User: A lone tyrosine stands among the aliphatic, polar and acidic residues of a site on dynein light chain from Schistosomatidae. What does a nanobody need to bind there?

Target: MTSSDNKLVAVVKYVDMPEEMQNDAVELCYQGMEKFGEECKIATYLKKEFDNRYGKHWHCVVGKSFGSYISHEENKFIFFHLNDYYVILYKAG

Starting nanobody: QLQLVESGGGLVQAGGSMRLSCAASRNMYIKSIGWHRQAPGKQRELVAKIVLTRIDYADSVKGRFTISRDNTKNTVYLQMNSLKVEDTAVYYCAAKLLLNGKEYWGQGTQVTVSS

Here is the predicted structure of the unmutated complex.
């Protein structure tokens, strides 16, 4: 396994979310990175798609370095990184 | 969770051809998928895999085996030509997900090549 293959693994840092939803989040993140490459557009893509699939009021943060502290609905939070991007995706409201 | 279902194995004469199929039961976000085989008394070995767009083959099967993927069906095929008795093994489909690199394996399908 090469180092580029290792970088293309979504590593979950903290999660309160069903596994199928986790898989959706990481796949959409990968798709967003392939399509756009810009953090804001990746976050928009994830948020809009999760709103469509799982109901309104999802929020997404994408960046290379940030701190966060977030209140969220039960079973509706994931924090992971893929390549150089860290991603928080959660439902609140 | 993810289930991989192999089909297409069986008995074939040396020099013949056979096609294996591996269907994924769900649209799980697969980083890599491919085939491994285990002959009696030997360790399981990689035969062929697709990692995103890259295809890797074991040296022993290059030029004889072809792996392909139908993205619309979440199915991976292994076309095996010019089969040899040495290709006799249980063939396993294996997938690795993007999420944490989690691996899934099929039950295996027997391929027997008679001389």
């Amino acid at each position: 396994m090469t180092s580029s293959d290792n970088k293309l693994v979504a590593v979950v840092k903290y999660v309160d979310m069903p596994e199928e939803m986790q898989n959706d989040a990481v796949e959409l993140c990968y798709q967003g990175m392939e399509k756009f490459g810009e953090e804001c557009k990746i976050a928009t893509y994830l948020k809009k798609e999760f709103d469509n699939r799982y109901g309104k009021h999802w929020h997404c943060v994408v960046g290379k370095s940030f701190g966060s502290y977030i209140s969220h609905e039960e079973n509706k939070f994931i924090f992971f990184h893929l390549n150089d991007y860290y991603v928080i995706l959660y439902k609140a409201g | 969770q993810l289930q991989l279902v192999e089909s297409g194995g069986g008995l074939v004469q040396a020099g013949g051809s056979m096609r294996l199929s591996c269907a994924a039961s769900r649209n799980m976000y697969i980083k890599s998928i491919g085939w491994h085989r285990q002959a009696p008394g030997k360790q399981r070995e990689l035969v062929a895999k697709i990692v995103l767009t890259r295809i890797d083959y074991a040296d022993s099967v290059k030029g004889r085996f072809t792996i392909s993927r139908d993205n619309t069906k979440n199915t991976v095929y292994l076309q095996m030509n010019s089969l040899k008795v040495e290709d006799t093994a249980v063939y396993y489909c294996a997938a690795k997900l993007l999420l944490n690199g989690k691996e899934y394996w099929g039950q295996g399908t027997q391929v027997t090549v008679s001389s």

Model: All structures and outcomes here are computed, and none is measured. Numbering is sequential along each chain, not by an antibody scheme.

The binder's CDR3 loop sets Leu98 and Leu99 against the target and pairs its backbone with that of target Ala10, while CDR1 and CDR2 reach acidic residues. Each design edits the best so far, called the parent sequence.

User: Take Y29G with V51L. In CDR1, Tyr29 rests on target Glu27; in CDR2, Val51 grazes target Asp5.

Model: The ranking hardly moves, so the parent sequence stays. Gly29 hydrogen-bonds to target Glu27 through its backbone, and Leu51 remains peripheral. Binder Met28 and Leu52 gain packing, which may offset the missing ring.

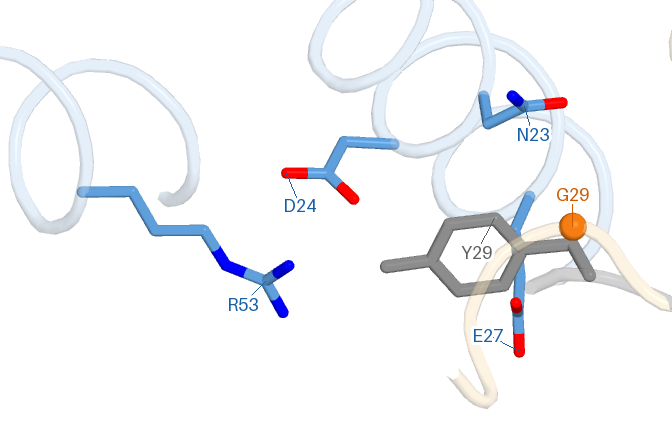
Y29G, old side chain gray and new residue orange, with target Asn23, Asp24 and Glu27 in blue. The close-ups each come from a single predicted structure, whose polar contacts are dashed; the discussion ignores those that don't recur across predictions.

User: What about R54F, L99W and N100P? Arg54 in CDR2 forms a salt bridge with target Asp5, Leu99 lies against target Gln22, Asn23 and Val26, and Asn100 hydrogen-bonds to the target backbone at Ala10 and Val12.

Model: They give a large predicted loss, with no reliable placement of the binder. Proline lacks a backbone NH to donate and tryptophan may be too bulky, but the effects cannot be separated.

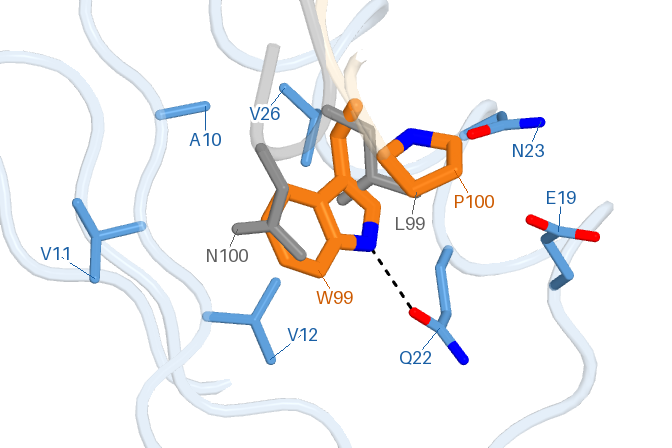
L99W and N100P near target Ala10, Val12 and Val26.

User: And M28T? This CDR1 methionine only brushes target Asn23.

Model: It ranks higher and becomes the parent sequence. Thr28 makes no lasting contact, and binder Arg54 loses its salt bridge, so the contacts do not explain the gain.

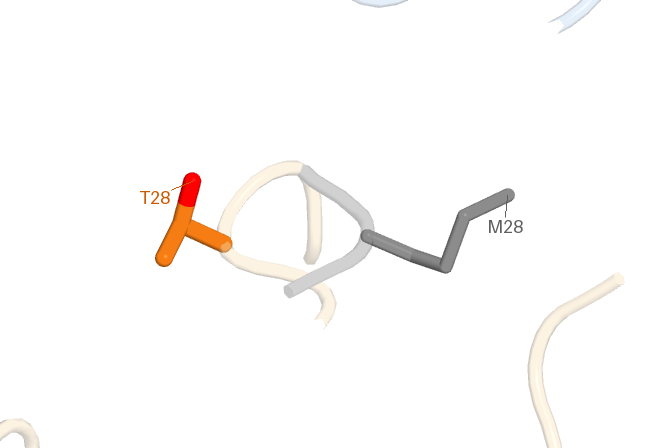
M28T, with the old binder overlaid on the new pose and no target residue close enough to draw.

User: In CDR3, consider L97R, L98I and K102V. Leu97 grazes target Asn23, Leu98 nestles among target Leu8, Val9, Val26 and Tyr30, and Lys102 pairs with target Glu19.

Model: The calculation disfavors this design. Arg97 takes over the salt bridge that Val102 cannot make. Ile98 keeps the backbone bond to target Ala10 but packs only against Val26, suggesting that a side chain branched near the backbone fills this hydrophobic patch poorly.

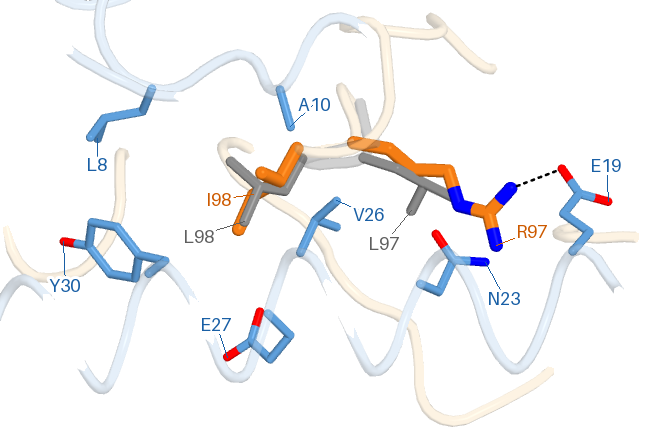
L98I and L97R with target Leu8, Glu19, Val26 and Tyr30.

User: How does L99Q fare alone, replacing the leucine on target Gln22, Asn23 and Val26?

Model: It is predicted to impair binding severely, and no dependable pose emerges. Glutamine is similar in size but polar, so this spot on the target helix probably needs nonpolar packing.

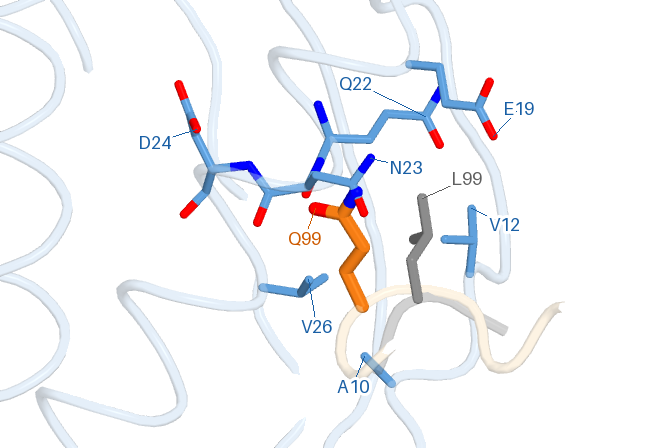
L99Q overlaid on the earlier pose, beside target Gln22, Asn23 and Val26.

User: What of L97T, L98M and N100V? Leu97 skims target Asn23, Leu98 fills the hydrophobic patch, and Asn100 bonds to target Ala10 and Val12.

Model: This design ranks lower. Thr97 hydrogen-bonds to target Asn23, and Met98 spreads to target Glu27 and Leu82. However, Val100 lacks the bond to target Val12, and binder Tyr29 loses one to target Asp24. Those losses may outweigh the added contacts.

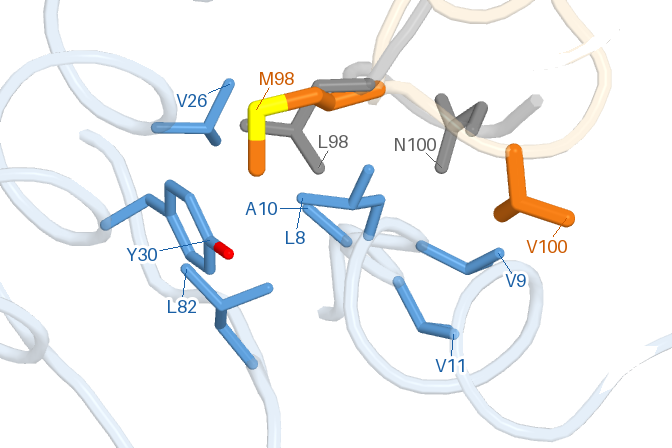
L98M and N100V among target Val9, Ala10, Val11, Tyr30 and Leu82.

User: Suppose Y29D joins L99S. Tyr29 currently lies along target Asn23, Asp24 and Glu27, hydrogen-bonding to Asp24, and Leu99 sits on the same helix.

Model: The predicted loss is large, and the binder's position is uncertain. Aspartate may be repelled by the acidic helix, while serine offers little of leucine's nonpolar surface.

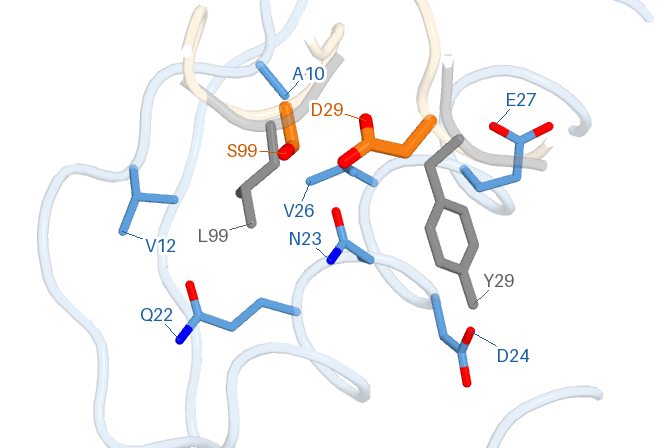
Y29D and L99S overlaid on the earlier pose, with target Asp24, Val26 and Glu27.

User: And Y29W with L99S, replacing those same helix contacts?

Model: It too ranks far lower, without a trustworthy pose. Keeping an aromatic ring in CDR1 is not enough, which suggests that the shared serine is the problem.

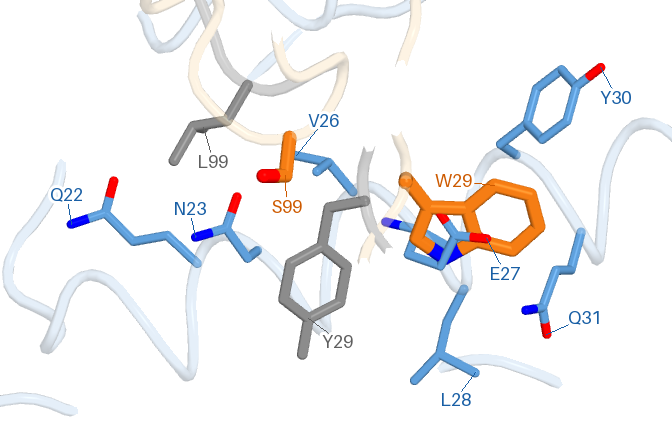
Y29W and L99S overlaid on the earlier pose, with target Asn23, Val26 and Glu27.

User: How about R54K and L99K? Arg54 now has no stable partner, and Leu99 covers target Gln22, Asn23 and Val26.

Model: The calculation strongly disfavors them and cannot place the binder with confidence. R54K preserves the charge, so the likelier cause is lysine bringing a charge into leucine's packing site.

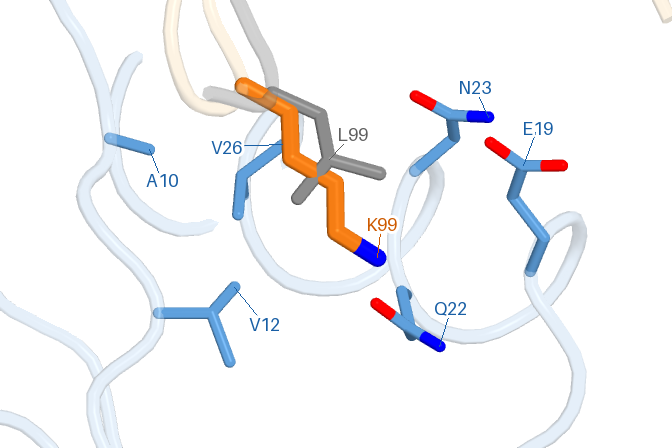
L99K overlaid on the earlier pose, near target Gln22, Asn23 and Val26.

User: Consider T28S, Y29G and L52R. Thr28 has no steady partner, Tyr29 lies on target Asn23, Asp24 and Glu27, and Leu52 in CDR2 touches target Leu8.

Model: Together they give a predicted gain, and all enter the parent sequence. Ser28 hydrogen-bonds to target Asp24, and the Gly29 backbone to target Glu27. Arg52 forms a salt bridge with that glutamate and leans on target Tyr30. A long, positive side chain plausibly suits this acidic and aromatic pair, though no edit is isolated.

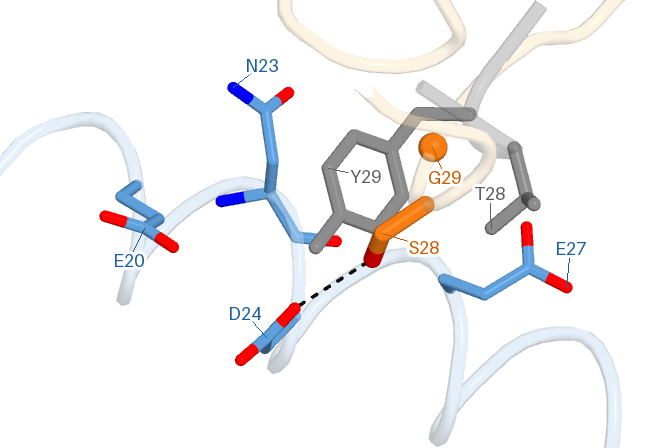
Y29G and T28S beside target Asn23, Asp24 and Glu27.

User: What do K31F, L99S and N100F do? Lys31 in CDR1 touches target Leu8, Leu99 meets target Gln22 and Val26, and Asn100 bonds to target Ala10 and Val12.

Model: They are predicted to impair binding greatly, leaving no credible pose. Losing both the leucine's packing and the asparagine's amide is a likely reason.

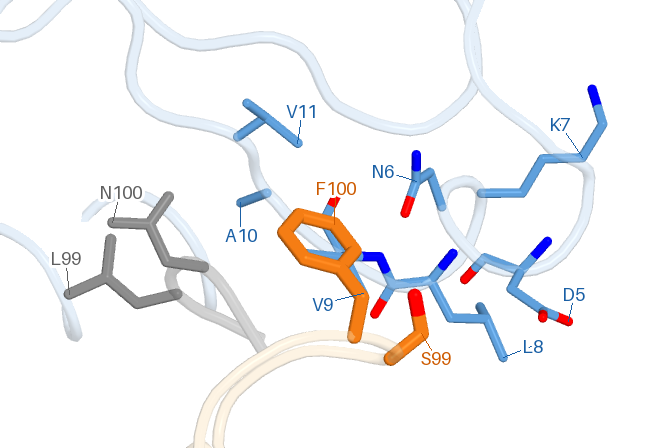
N100F and L99S overlaid on the earlier pose, with target Val9, Ala10 and Val11.

User: And R52K, where the arginine engages target Glu27 and Tyr30?

Model: It ranks about level, and the parent sequence keeps arginine. Lys52 makes the same contacts, so either long cation seems to serve. Elsewhere, binder Lys31 gains a hydrogen bond and binder Lys102 loses its salt bridge.

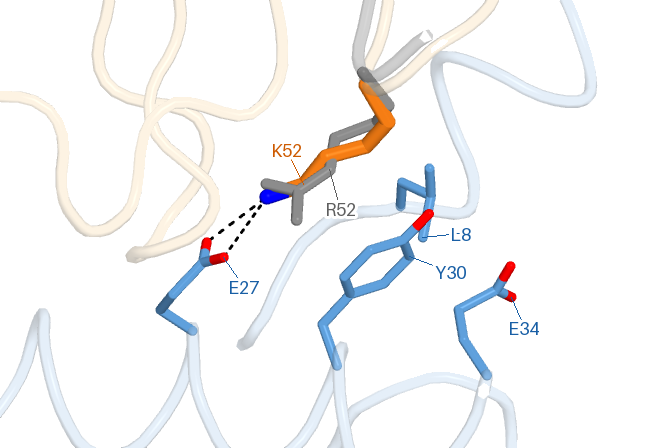
R52K with target Glu27 and Tyr30.

User: Take G29K with L99N. The Gly29 backbone bonds to target Glu27, and Leu99 rests on target Gln22 and Val26.

Model: A large predicted loss follows, with the pose unresolved. Asparagine probably shares glutamine's drawback at binder position 99, which leaves the lysine's effect unknown.

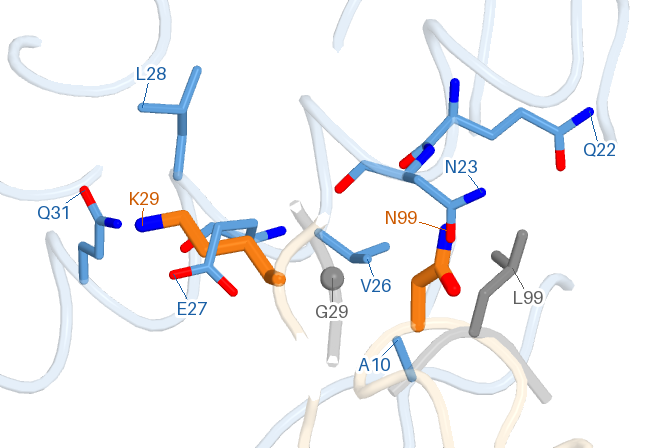
L99N and G29K overlaid on the earlier pose, near target Gln22, Val26 and Glu27.

User: What about K31H, L99M and N100V? The old residues meet target Leu8, the helix at Gln22 and Val26, and the backbone at Ala10 and Val12, respectively.

Model: This design ranks far lower and has no reliable pose. Methionine is nonpolar, so leucine's shape may matter too, but Val100 also appears in an earlier disfavored design, and His31 could contribute.

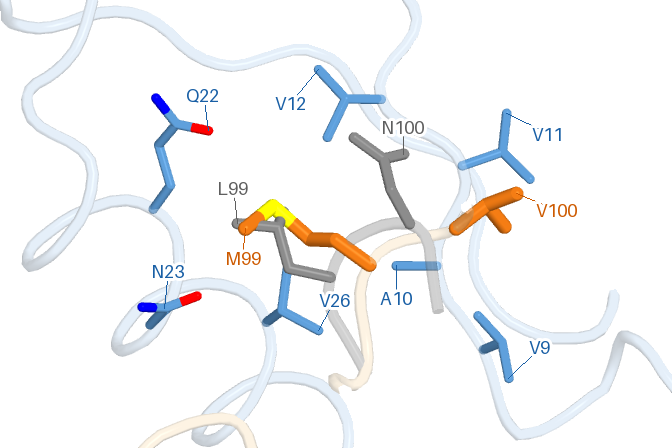
L99M and N100V with target Ala10, Val12, Gln22 and Val26.

User: How do G29Y and K96E fare? Gly29 has its backbone bond to target Glu27, while Lys96 in CDR3 makes no consistent contact.

Model: They are favored by the calculation, and both join the parent sequence. Tyr29 again covers target Asn23, Asp24 and Glu27, hydrogen-bonding to Asp24 in place of binder Ser28. Glu96 only grazes target Val9, and binder Lys102 loses its salt bridge. The ring's broad packing may explain the gain, but an earlier glycine design ranks level with its tyrosine parent, so Glu96 may also matter.

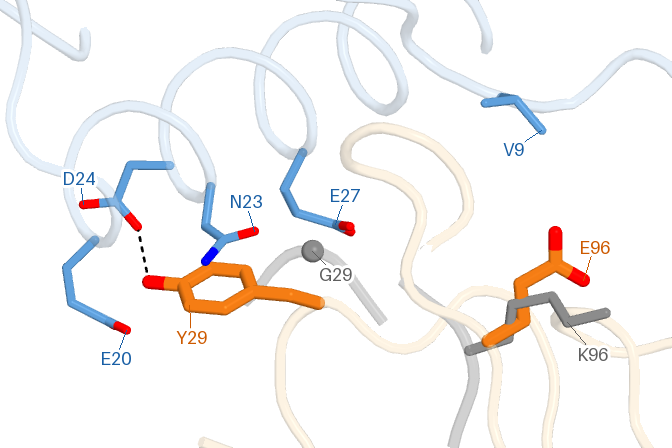
G29Y and K96E with target Val9, Asn23, Asp24 and Glu27.

User: And N100Y alone? Asn100 bonds to the target backbone at Ala10 and Val12, and also rests against Val12.

Model: It is predicted to impair binding. Tyr100 keeps the backbone pairing with target Ala10 and lies against Val11 and Val12, but the hydrogen bond to Val12 disappears, and binder Leu98 and Leu99 lose some packing. A small amide seems to suit this exposed backbone better than a ring.

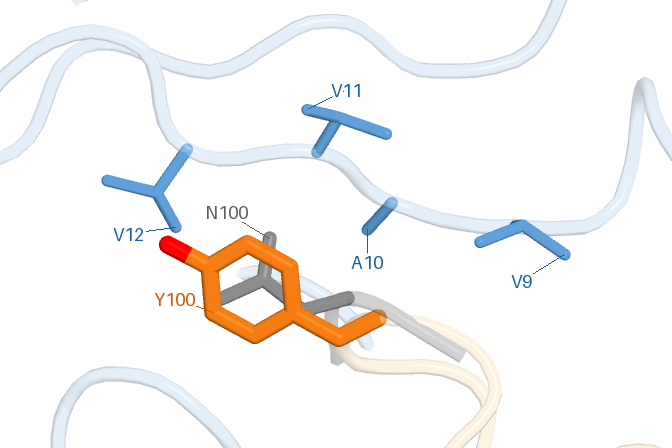
N100Y beside target Ala10, Val11 and Val12.

User: What of Y29F with N100F? Tyr29 lies on the helix and bonds to target Asp24, and Asn100 holds target Ala10 and Val12.

Model: The pair is strongly disfavored, and no convincing pose remains. Phenylalanine cannot replace either side chain's hydrogen bonding, which may explain the loss, though each edit's share is unclear.

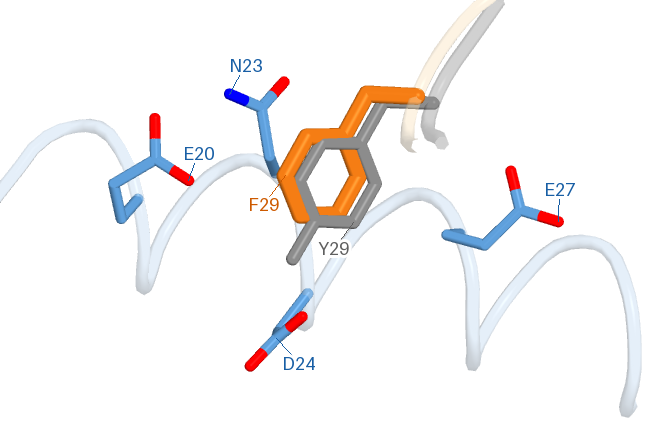
Y29F overlaid on the earlier pose, with target Asn23, Asp24 and Glu27.

User: Which design ranks highest overall?

Model: The one carrying M28S, L52R and K96E relative to the start. It ranks far above the starting nanobody, and its predicted interface is moderately confident.

Its sequence: QLQLVESGGGLVQAGGSMRLSCAASRNSYIKSIGWHRQAPGKQRELVAKIVRTRIDYADSVKGRFTISRDNTKNTVYLQMNSLKVEDTAVYYCAAELLLNGKEYWGQGTQVTVSS

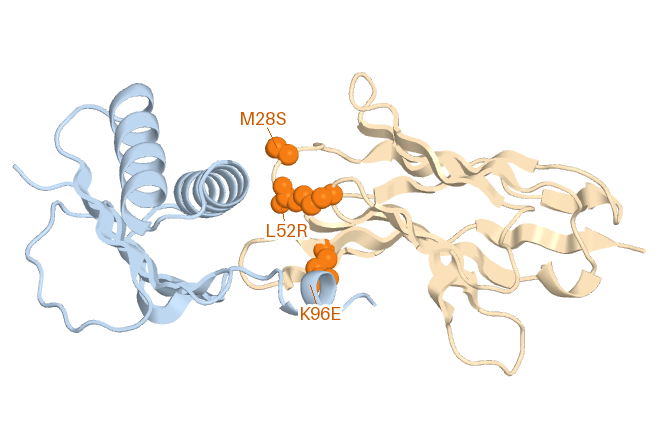
The final complex, target pale blue and binder pale orange, with side chains that differ from the start as orange spheres.

User: So what does this target want from a binder?

Model: The predictions favor a CDR3 core of Leu98 on target Leu8, Val9, Val26 and Tyr30, Leu99 against the target helix, and Asn100 hydrogen-bonding to the target backbone at Ala10 and Val12.

Around that core, they favor partners for the acidic surface: arginine or lysine at binder position 52 for target Glu27 and, less certainly, tyrosine at binder position 29 for target Asp24. The best model also pairs binder Arg26 with target Glu20, and binder Lys49 and Arg54 with target Asp5.

They disfavor polar replacements for binder Leu99, and every design that changes it ranks far lower. They also weigh against trading binder Asn100 for a ring or a nonpolar side chain, even where that adds packing.